# A helical minibinder against a fungal acyl-protein thioesterase

The target was acyl-protein thioesterase 1 from Microbotryomycetes, a member of an enzyme family that removes fatty acyl groups from proteins.

Target sequence: MDPLIVKAPSEHTATIIFSHGLGDTAQGWLSAEQFSPHFPNLKWVLTNAPRREVTFAPGQKMTSWFDVRGLGGQPRDEDTEGMLASVEVIKQLVAAEERAGIPSERVVVGGFSQGGVISLLTGLTLEKQLAGILCLSGYLGLTHDNKINGLQQPISKTTPFFWGHGEADQMIKFDKAQRGHQRLLELGLSKLEWHAYPRMPHTLGQQETLDVVRWLQTVLA

Its site consisted mostly of loops, including L22 to T25, F56 and A57, L71, Q170 and M171, and P201 and H202. The starting binder had 64 residues and met this surface with two helices and the loop between them.

Starting binder sequence: MLKLIFKVVFRVLAGQEIRKLNELMVRAFEGVDEYKEENGIEEDEDVSEEEVEKIVKKVIKEMQ

Modelled complex:
Amino acid sequence: MDPLIVKAPSEHTATIIFSHGLGDTAQGWLSAEQFSPHFPNLKWVLTNAPRREVTFAPGQKMTSWFDVRGLGGQPRDEDTEGMLASVEVIKQLVAAEERAGIPSERVVVGGFSQGGVISLLTGLTLEKQLAGILCLSGYLGLTHDNKINGLQQPISKTTPFFWGHGEADQMIKFDKAQRGHQRLLELGLSKLEWHAYPRMPHTLGQQETLDVVRWLQTVLA
Amino acid sequence: MLKLIFKVVFRVLAGQEIRKLNELMVRAFEGVDEYKEENGIEEDEDVSEEEVEKIVKKVIKEMQ
């Protein structure tokens, strides 16, 4: 399914590619239009995951960036092929922006939940400087057997990352995100902004929204 | 509770297109927390599948 485009209100000079979570859609994130007054030169590319049957819920099809094989995100059950295939989809969207005249240094790749997972992996594996990586209530995938160490690219260390997570999140426990954050620090990321929100569940809260606006203003300045 | 809420959600929505799953799950957890508070159930104590089903059905109706 094609991405949903929210045009820049003025001259298009930057792009954010934003990916939703499990069982959601690009249309579910049309509230991103509320950011347009803050960013007159920013186009939003709201992605759509393919519909697939997820192993956890046999007989149910839903939008999913990768298969869900076990709750709690157990590393041994991860859909490595699905994650990397989705990362490739996002990389092709970055390349399309470049072909349209927007350098990768003016492109933000971000997402919520599963979309955050694939955005983090995009930032670690893309050999081009991005404006930033935005992870909202996601986790760091592919850490099993130190697989992530082999996927990291040197340019990843200088790309700015924003990672926000709620301490009240019952879908992706805060500890899992916190361990992922610590792992990114160990990989040597130098521009990693981390926010823990004490009462936020698995959602994009008001304070997080303000922090994202400020961060986007910084990385797109 | 995560596994139980997912199990109930997918059973109730069987045959329907799943949309806004995240919002549904968050609201279902909120309903479970409210039920525990109203009934003096400790935070670490599970809610029965029957009660979870009532909560999930109410949330789905509210979201329609």
């Amino acid at each position: 399914m094609d991405p949903l485009i929210v045009k820049a209100p003025s001259e298009h000079t930057a792009t954010i590619i934003f990916s939703h979570g499990l069982g959601d859609t690009a249309q579910g994130w049309l509230s991103a239009e509320q950011f347009s007054p803050h960013f007159p030169n920013l186009k939003w590319v709201l992605t759509n995951a393919p519909r697939r049957e997820v192993t956890f819920a046999p007989g149910q099809k839903m939008t999913s960036w990768f298969d869900v094989r076990g709750l709690g995100g157990q590393p041994r059950d991860e859909d490595t092929e699905g994650m990397l295939a989705s990362v490739e989809v996002i990389k092709q969207l970055v390349a399309a922006e470049e072909r349209a005249g927007i350098p990768s240094e003016r492109v933000v790749v971000g997402g919520f939940s599963q979309g955050g997972v694939i955005s983090l992996l995009t930032g670690l594996t893309l050999e081009k400087q991005l404006a930033g990586i935005l992870c909202l209530s996601g986790y760091l995938g592919l850490t099993h057997d130190n697989k992530i160490n082999g996927l990291q690219q040197p340019i990843s260390k200088t790309t700015p990352f924003f990672w926000g997570h709620g301490e009240a999140d019952q879908m992706i426990k805060f500890d899992k995100a916190q361990r992922g954050h610590q792992r990114l620090l160990e990989l040597g990321l130098s521009k990693l902004e981390w926010h823990a929100y004490p009462r936020m569940p698995h959602t994009l809260g008001q304070q997080e929204t303000l922090d994202v606006v400020r961060w986007l203003q910084t990385v797109l300045a | 509770m995560l596994k139980l809420i997912f199990k109930v959600v997918f059973r109730v929505l069987a045959g329907q297109e799943i949309r806004k799953l995240n919002e549904l799950m968050v609201r279902a957890f909120e309903g479970v927390d409210e039920y525990k508070e109203e009934n003096g159930i400790e935070e670490d104590e599970d809610v029965s599948e029957e009660e979870v089903e009532k909560i999930v059905k109410k949330v789905i109706k509210e979201m329609q």

All structures and binding outcomes described here were computed, not measured. Each mutant was built from, and compared with, the best design so far, called the incumbent. Substitutions always refer to the binder.

## The start of helix 2 and its surroundings

N22H replaced an asparagine that lay against target F112 and hydrogen-bonded to the backbone of target H202. The calculation favored this mutant, which became the incumbent. Histidine kept the F112 contact but not the hydrogen bond, and binder I18 lost touch with target Q60. The imidazole ring may have suited an aromatic neighbor better than the smaller amide did.

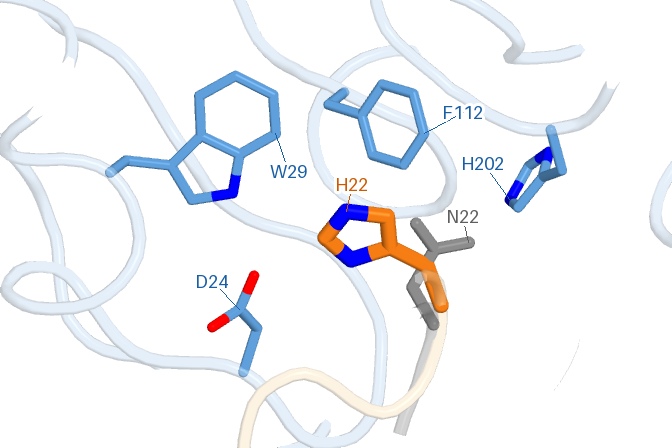
N22H near target D24, W29, F112 and H202, with the old side chain gray, the new one orange and target residues blue. Here and below, any dashes link polar atoms that lie close in one sampled model; the text goes by what most predictions agree on, which may be fewer bonds.

F10P+R19K+K20R+F29H altered F10, which rested on target F56, A57, Q60 and M62; R19 and K20, both at target G23; and F29, on target Q170. It was strongly disfavored, and no reliable bound structure emerged. Proline within helix 1 was a plausible culprit, since it lacks the backbone NH that a helix needs, but it was not tested alone.

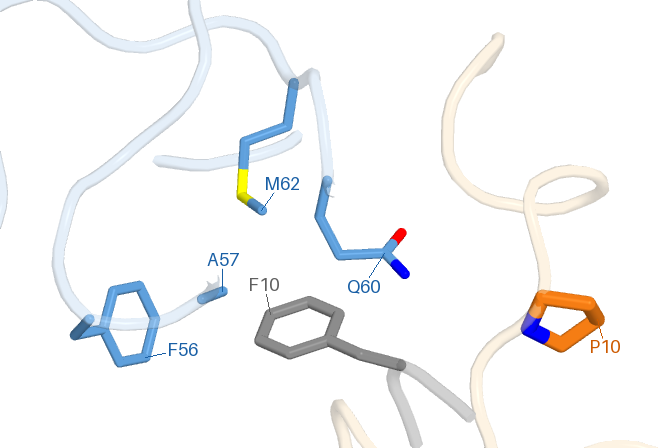
F10P, laid onto the earlier design's pose, beside target F56, A57, Q60 and M62.

In K3E+L21F, the original lysine touched target L71, while the leucine contacted target L22 and G23 and shared a backbone hydrogen bond with G23. The calculation disfavored the pair. E3 stayed on L71, and F21 reached target M62 but gave up the hydrogen bond. Binder F10 also lost its F56 contact and its bond to Q60, suggesting that the larger ring disturbed nearby packing.

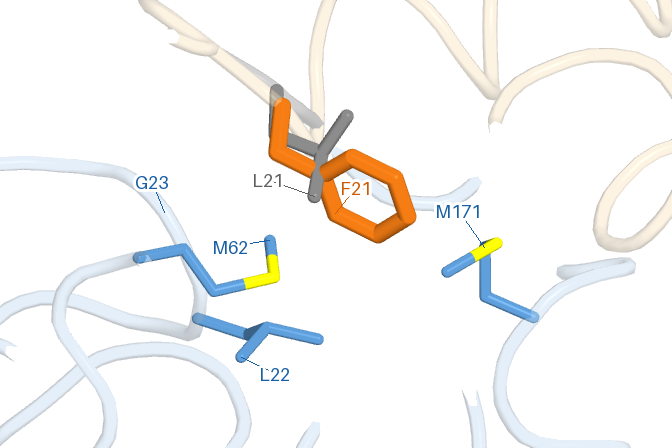
L21F with target L22, G23, M62 and M171.

## Along both helices and the connecting loop

F10L+E17Q changed the phenylalanine lying across target F56, A57, Q60 and M62, and a glutamate that grazed target R51. The calculation was essentially indifferent, and the incumbent stayed. L10 retained M62 and a backbone hydrogen bond to Q60, while Q17 touched target T25 and hydrogen-bonded to R51 and the G23 backbone. The binder's loop traded its backbone pairing with G23 for one between R19 and T25, so gains and losses may have cancelled.

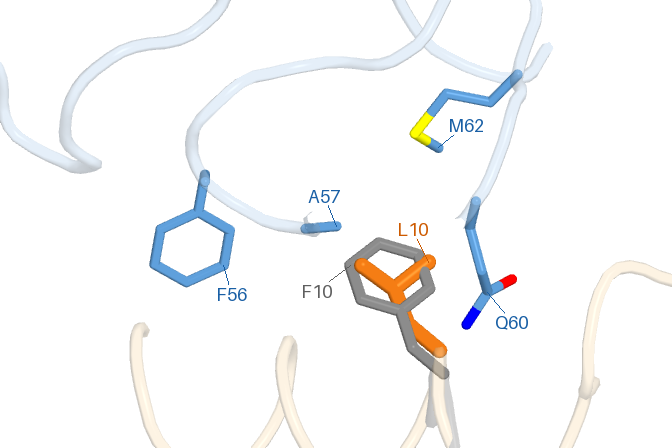
F10L beside target F56, A57, Q60 and M62.

L2M+I18S+K20Q+F29Q involved L2 on target L71 and M171, I18 on M62, K20 paired with the G23 backbone, and F29 on Q170. This mutant was heavily disfavored and could not be placed with confidence. Turning two hydrophobic contact residues polar may have removed too much packing.

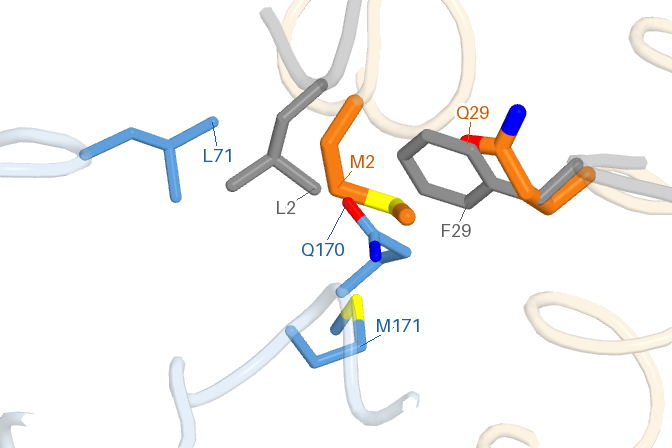
L2M and F29Q with target L71, Q170 and M171.

R19F+V26F put aromatic rings in place of an arginine that skimmed target G23 and a valine seated on target P201 and H202. It was disfavored. F19 remained marginal, and F26 kept only P201, perhaps because the ring was too bulky for the seat that valine had occupied.

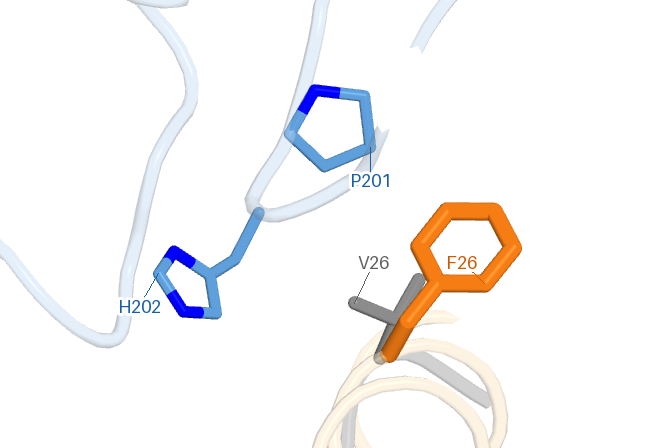
V26F against target P201 and H202.

K3E+F6M+R19P+L21F revisited K3 on target L71, R19 near G23 and L21 on L22 and G23, and also changed F6, which contacted target F56, L71 and M171. The calculation favored it, and all four substitutions were carried forward. M6 kept its predecessor's partners, and E3 added F56. P19 paired with the backbone of target T25 as the G23 pairings disappeared. F21 lay on target G23, D24 and M62, and the backbones of both F21 and H22 hydrogen-bonded to D24.

Because K3E+L21F had been disfavored by itself, F6M, R19P or both evidently changed its context. Flexible methionine may have made room for the new ring, or proline may have steadied the loop in a different register.

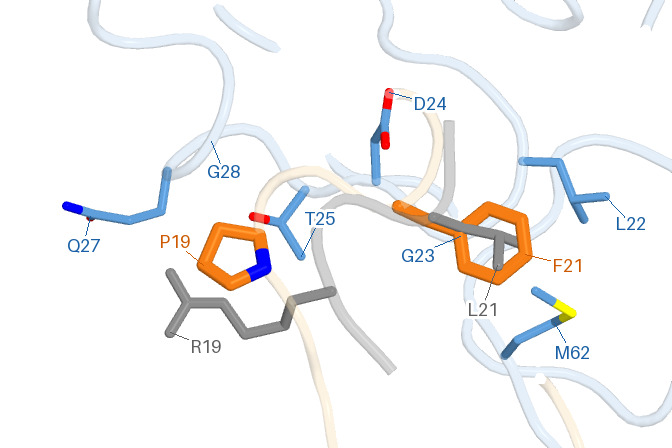
L21F and R19P with target L22 to T25, Q27, G28 and M62.

F10L+F29L reduced two phenylalanines, one then on target F56, A57 and M62, the other on target Q170. Favored by the calculation, this mutant took over as incumbent. L10 settled on Q60 and M62, and L29 reached M171 as well as Q170. Binder E17 gained a salt bridge to target R51, and binder D33 a hydrogen bond to Q170. Smaller hydrophobic side chains may have let the helices sit closer, though neither substitution was isolated.

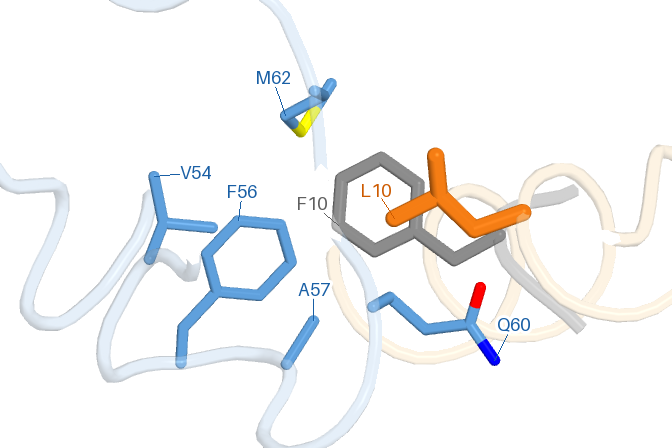
F10L with target V54, F56, A57, Q60 and M62.

## The L71 and M171 patch and the G23 loop

L2A+E3G+F21L+V26T changed L2 on target L71 and M171, E3 hydrogen-bonded to the L71 backbone, F21 on G23 and M62, and V26 on P201 and H202. The calculation strongly disfavored it and gave no dependable binding geometry. Nonpolar surface was removed at several places at once, and glycine probably loosened helix 1.

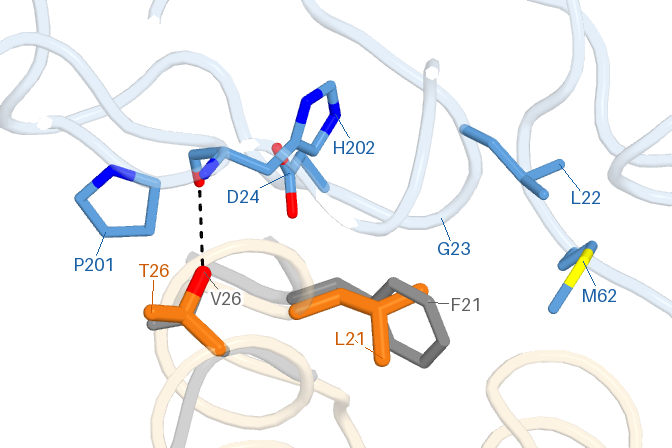
F21L and V26T near target L22, G23, D24, M62, P201 and H202.

L2A+E3D+V26M+L29I again altered the L2 and E3 pair at target L71 and V26 at P201 and H202, along with L29 on Q170 and M171. It was disfavored by a wide margin. D3 preserved the hydrogen bond and I29 kept both partners, but A2 scarcely reached the target, and M26 exchanged P201 for M171. Alanine's loss of hydrophobic cover likely contributed.

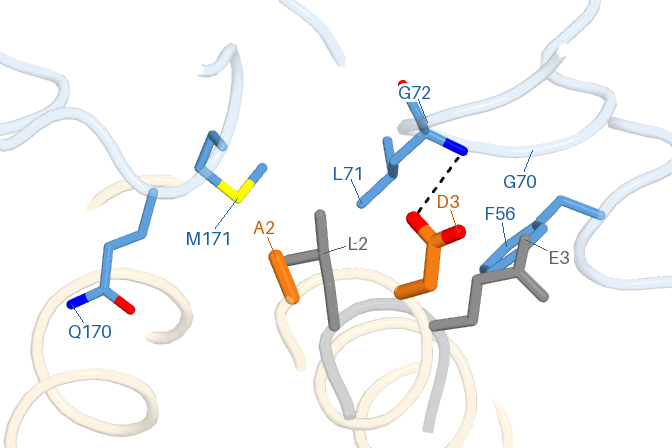
E3D and L2A with target F56, G70, L71, G72, Q170 and M171.

L2Y+I18H+F21V+L29V replaced L2 on target L71 and M171, I18 at the fringe of G23 and D24, F21 on G23 and M62, and L29 on Q170 and M171. The calculation weighed heavily against it. Y2 added Q170 and H18 stayed peripheral, but V21 lost M62 and V29 made no lasting contact. The R51 salt bridge and the bond from binder D33 to Q170 also vanished. Valine was probably too short at both positions.

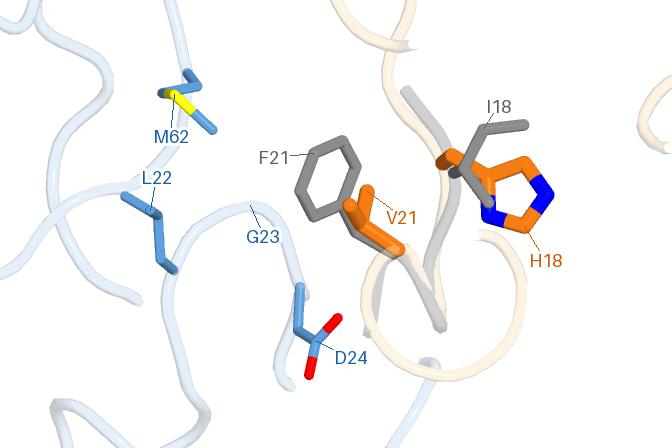
F21V and I18H beside target L22, G23, D24 and M62.

G15W+P19T+H22L+D33Y changed G15, barely in reach of target R51, and three hydrogen-bonding residues: P19 at target T25, H22 at D24, and D33 at Q170. H22 by then also lay against target W29, F112 and H202. The mutant was sharply disfavored, with no trustworthy complex. Leucine could not have reproduced histidine's side-chain bond to D24, and replacing glycine may have strained the loop.

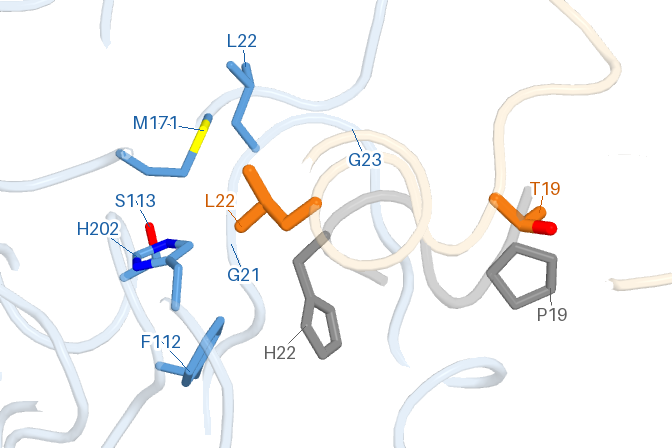
H22L and P19T near target G21, L22, G23, F112, S113, M171 and H202.

In L10F+K20P+F21M+E30L, the outgoing residues were L10 on target Q60 and M62, K20 on G28, F21 on G23 and M62, and E30 at the edge of P201. The calculation strongly disfavored the combination and left its placement uncertain. A second consecutive proline may have distorted the entry to helix 2, but there were no contacts from which to judge.

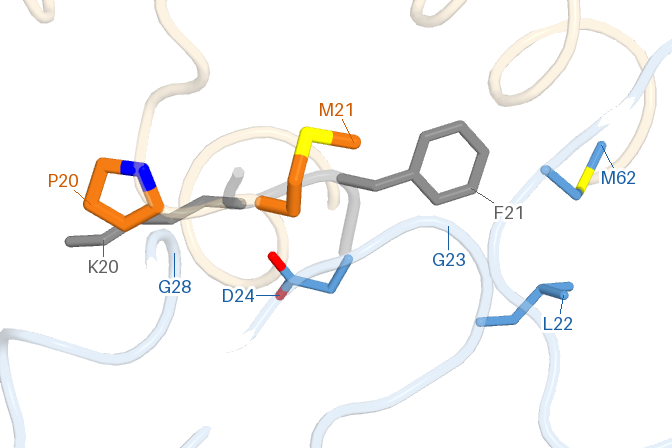
F21M and K20P with target L22, G23, D24, G28 and M62.

L2M+E3Q+P19I+F21V altered L2 and E3 at target L71, P19 at T25, and F21 at G23 and M62. It too was greatly disfavored. M2 and Q3 still touched L71, though Q3 lacked the hydrogen bond. I19 disengaged and V21 again missed M62, while the R51 salt bridge and the backbone bond from binder H22 to D24 were lost. The loop and the start of helix 2 seemed to depend on each other for their fit.

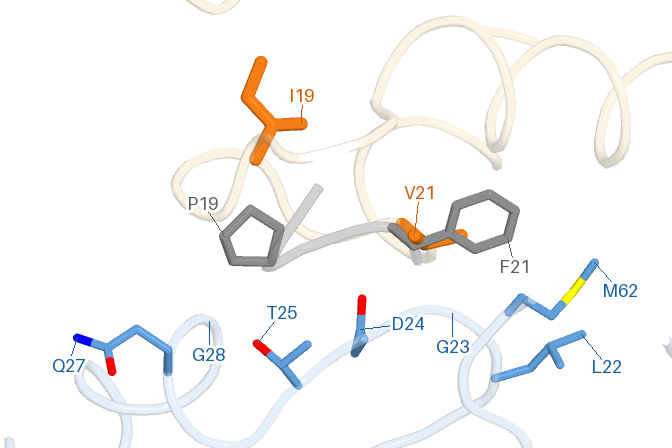
F21V and P19I with target L22 to T25, Q27, G28 and M62.

## The R51 edge and the F56 loop

E17Q alone neutralized the glutamate that formed a salt bridge with target R51. It was neither favored nor disfavored, and was not retained. Q17 hydrogen-bonded to R51 and the G23 backbone and touched T25, which apparently offset the lost charge pairing.

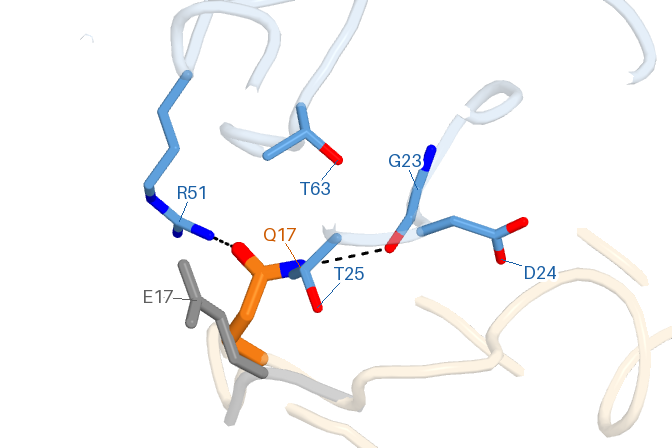
E17Q with target G23, D24, T25, R51 and T63.

L4K+Q16R+E17Q+I18E combined that same change at target R51 with substitutions at L4 and Q16, which had no persistent contacts, and I18, which brushed target G23 and D24. The calculation favored this mutant, making it the incumbent. Q17 touched T25 and hydrogen-bonded to R51, and binder K7 gained target A57, but K4, R16 and E18 added no firm contacts. Since E17Q alone had been neutral, the other substitutions probably mattered, although the contacts did not explain how.

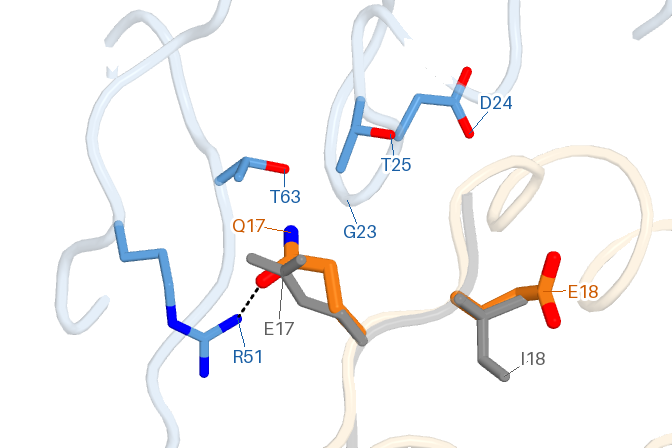
E17Q and I18E near target G23, D24, T25, R51 and T63.

L2I+E3M+K7Y+P19F changed L2 on target L71 and M171, E3 and K7, which hydrogen-bonded to the backbones of L71 and F56 respectively, and P19 on T25 and Q27. It was strongly disfavored by the calculation. I2 kept its partners, but M3 and Y7 lost both hydrogen bonds, and F19 made no stable contact. New contacts elsewhere apparently could not replace these polar anchors.

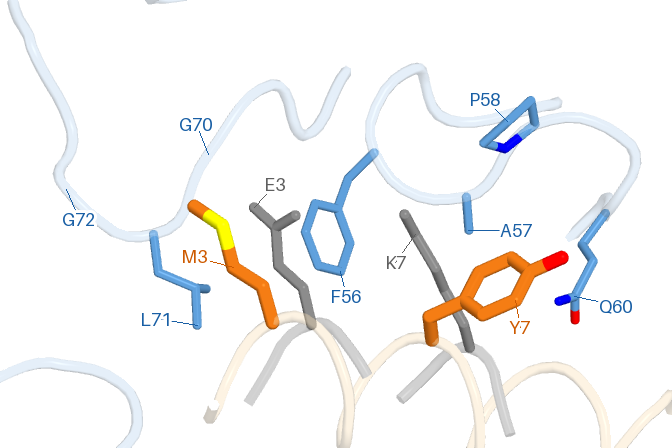
E3M and K7Y with target F56, A57, P58, Q60, G70, L71 and G72.

## The interface as a whole

The best design was the one produced by L4K+Q16R+E17Q+I18E, which also carried K3E, F6M, F10L, R19P, L21F, N22H and F29L. The calculation strongly favored it over the starting binder and modelled its interface with confidence.

Final binder sequence: MLEKIMKVVLRVLAGRQEPKFHELMVRALEGVDEYKEENGIEEDEDVSEEEVEKIVKKVIKEMQ

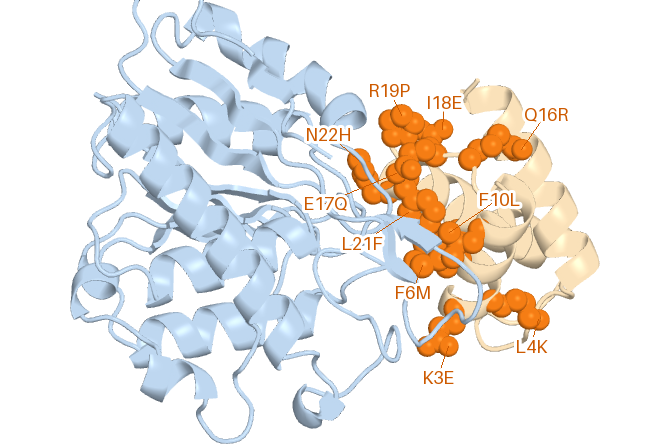
The final complex, with the target pale blue, the binder pale orange and side chains that differ from the start as orange spheres.

The predictions favored medium-sized hydrophobic side chains along both helices. In helix 1, L2 covered target L71 and M171, M6 covered L22, F56 and L71, and L10 covered Q60 and M62. In helix 2, M25 and L29 lay on target M171, and compact V26 on P201 and H202. Polar residues secured the margins: binder E3 and K7 bonded to the target's backbone and D33 to Q170, while either glutamate or glutamine at position 17 served target R51.

At the center, the predictions favored P19 pairing with target T25, an aromatic F21 long enough to reach target M62, and H22 combining a hydrogen bond to target D24 with packing on W29 and F112. They argued against shortening positions 2 and 21, valine at 29, phenylalanine at 26, proline within helix 1, and hydrophobic replacements for the polar anchors. Most of this evidence came from grouped substitutions, and the two outcomes for K3E+L21F showed that a side chain's predicted value could depend on its neighbors.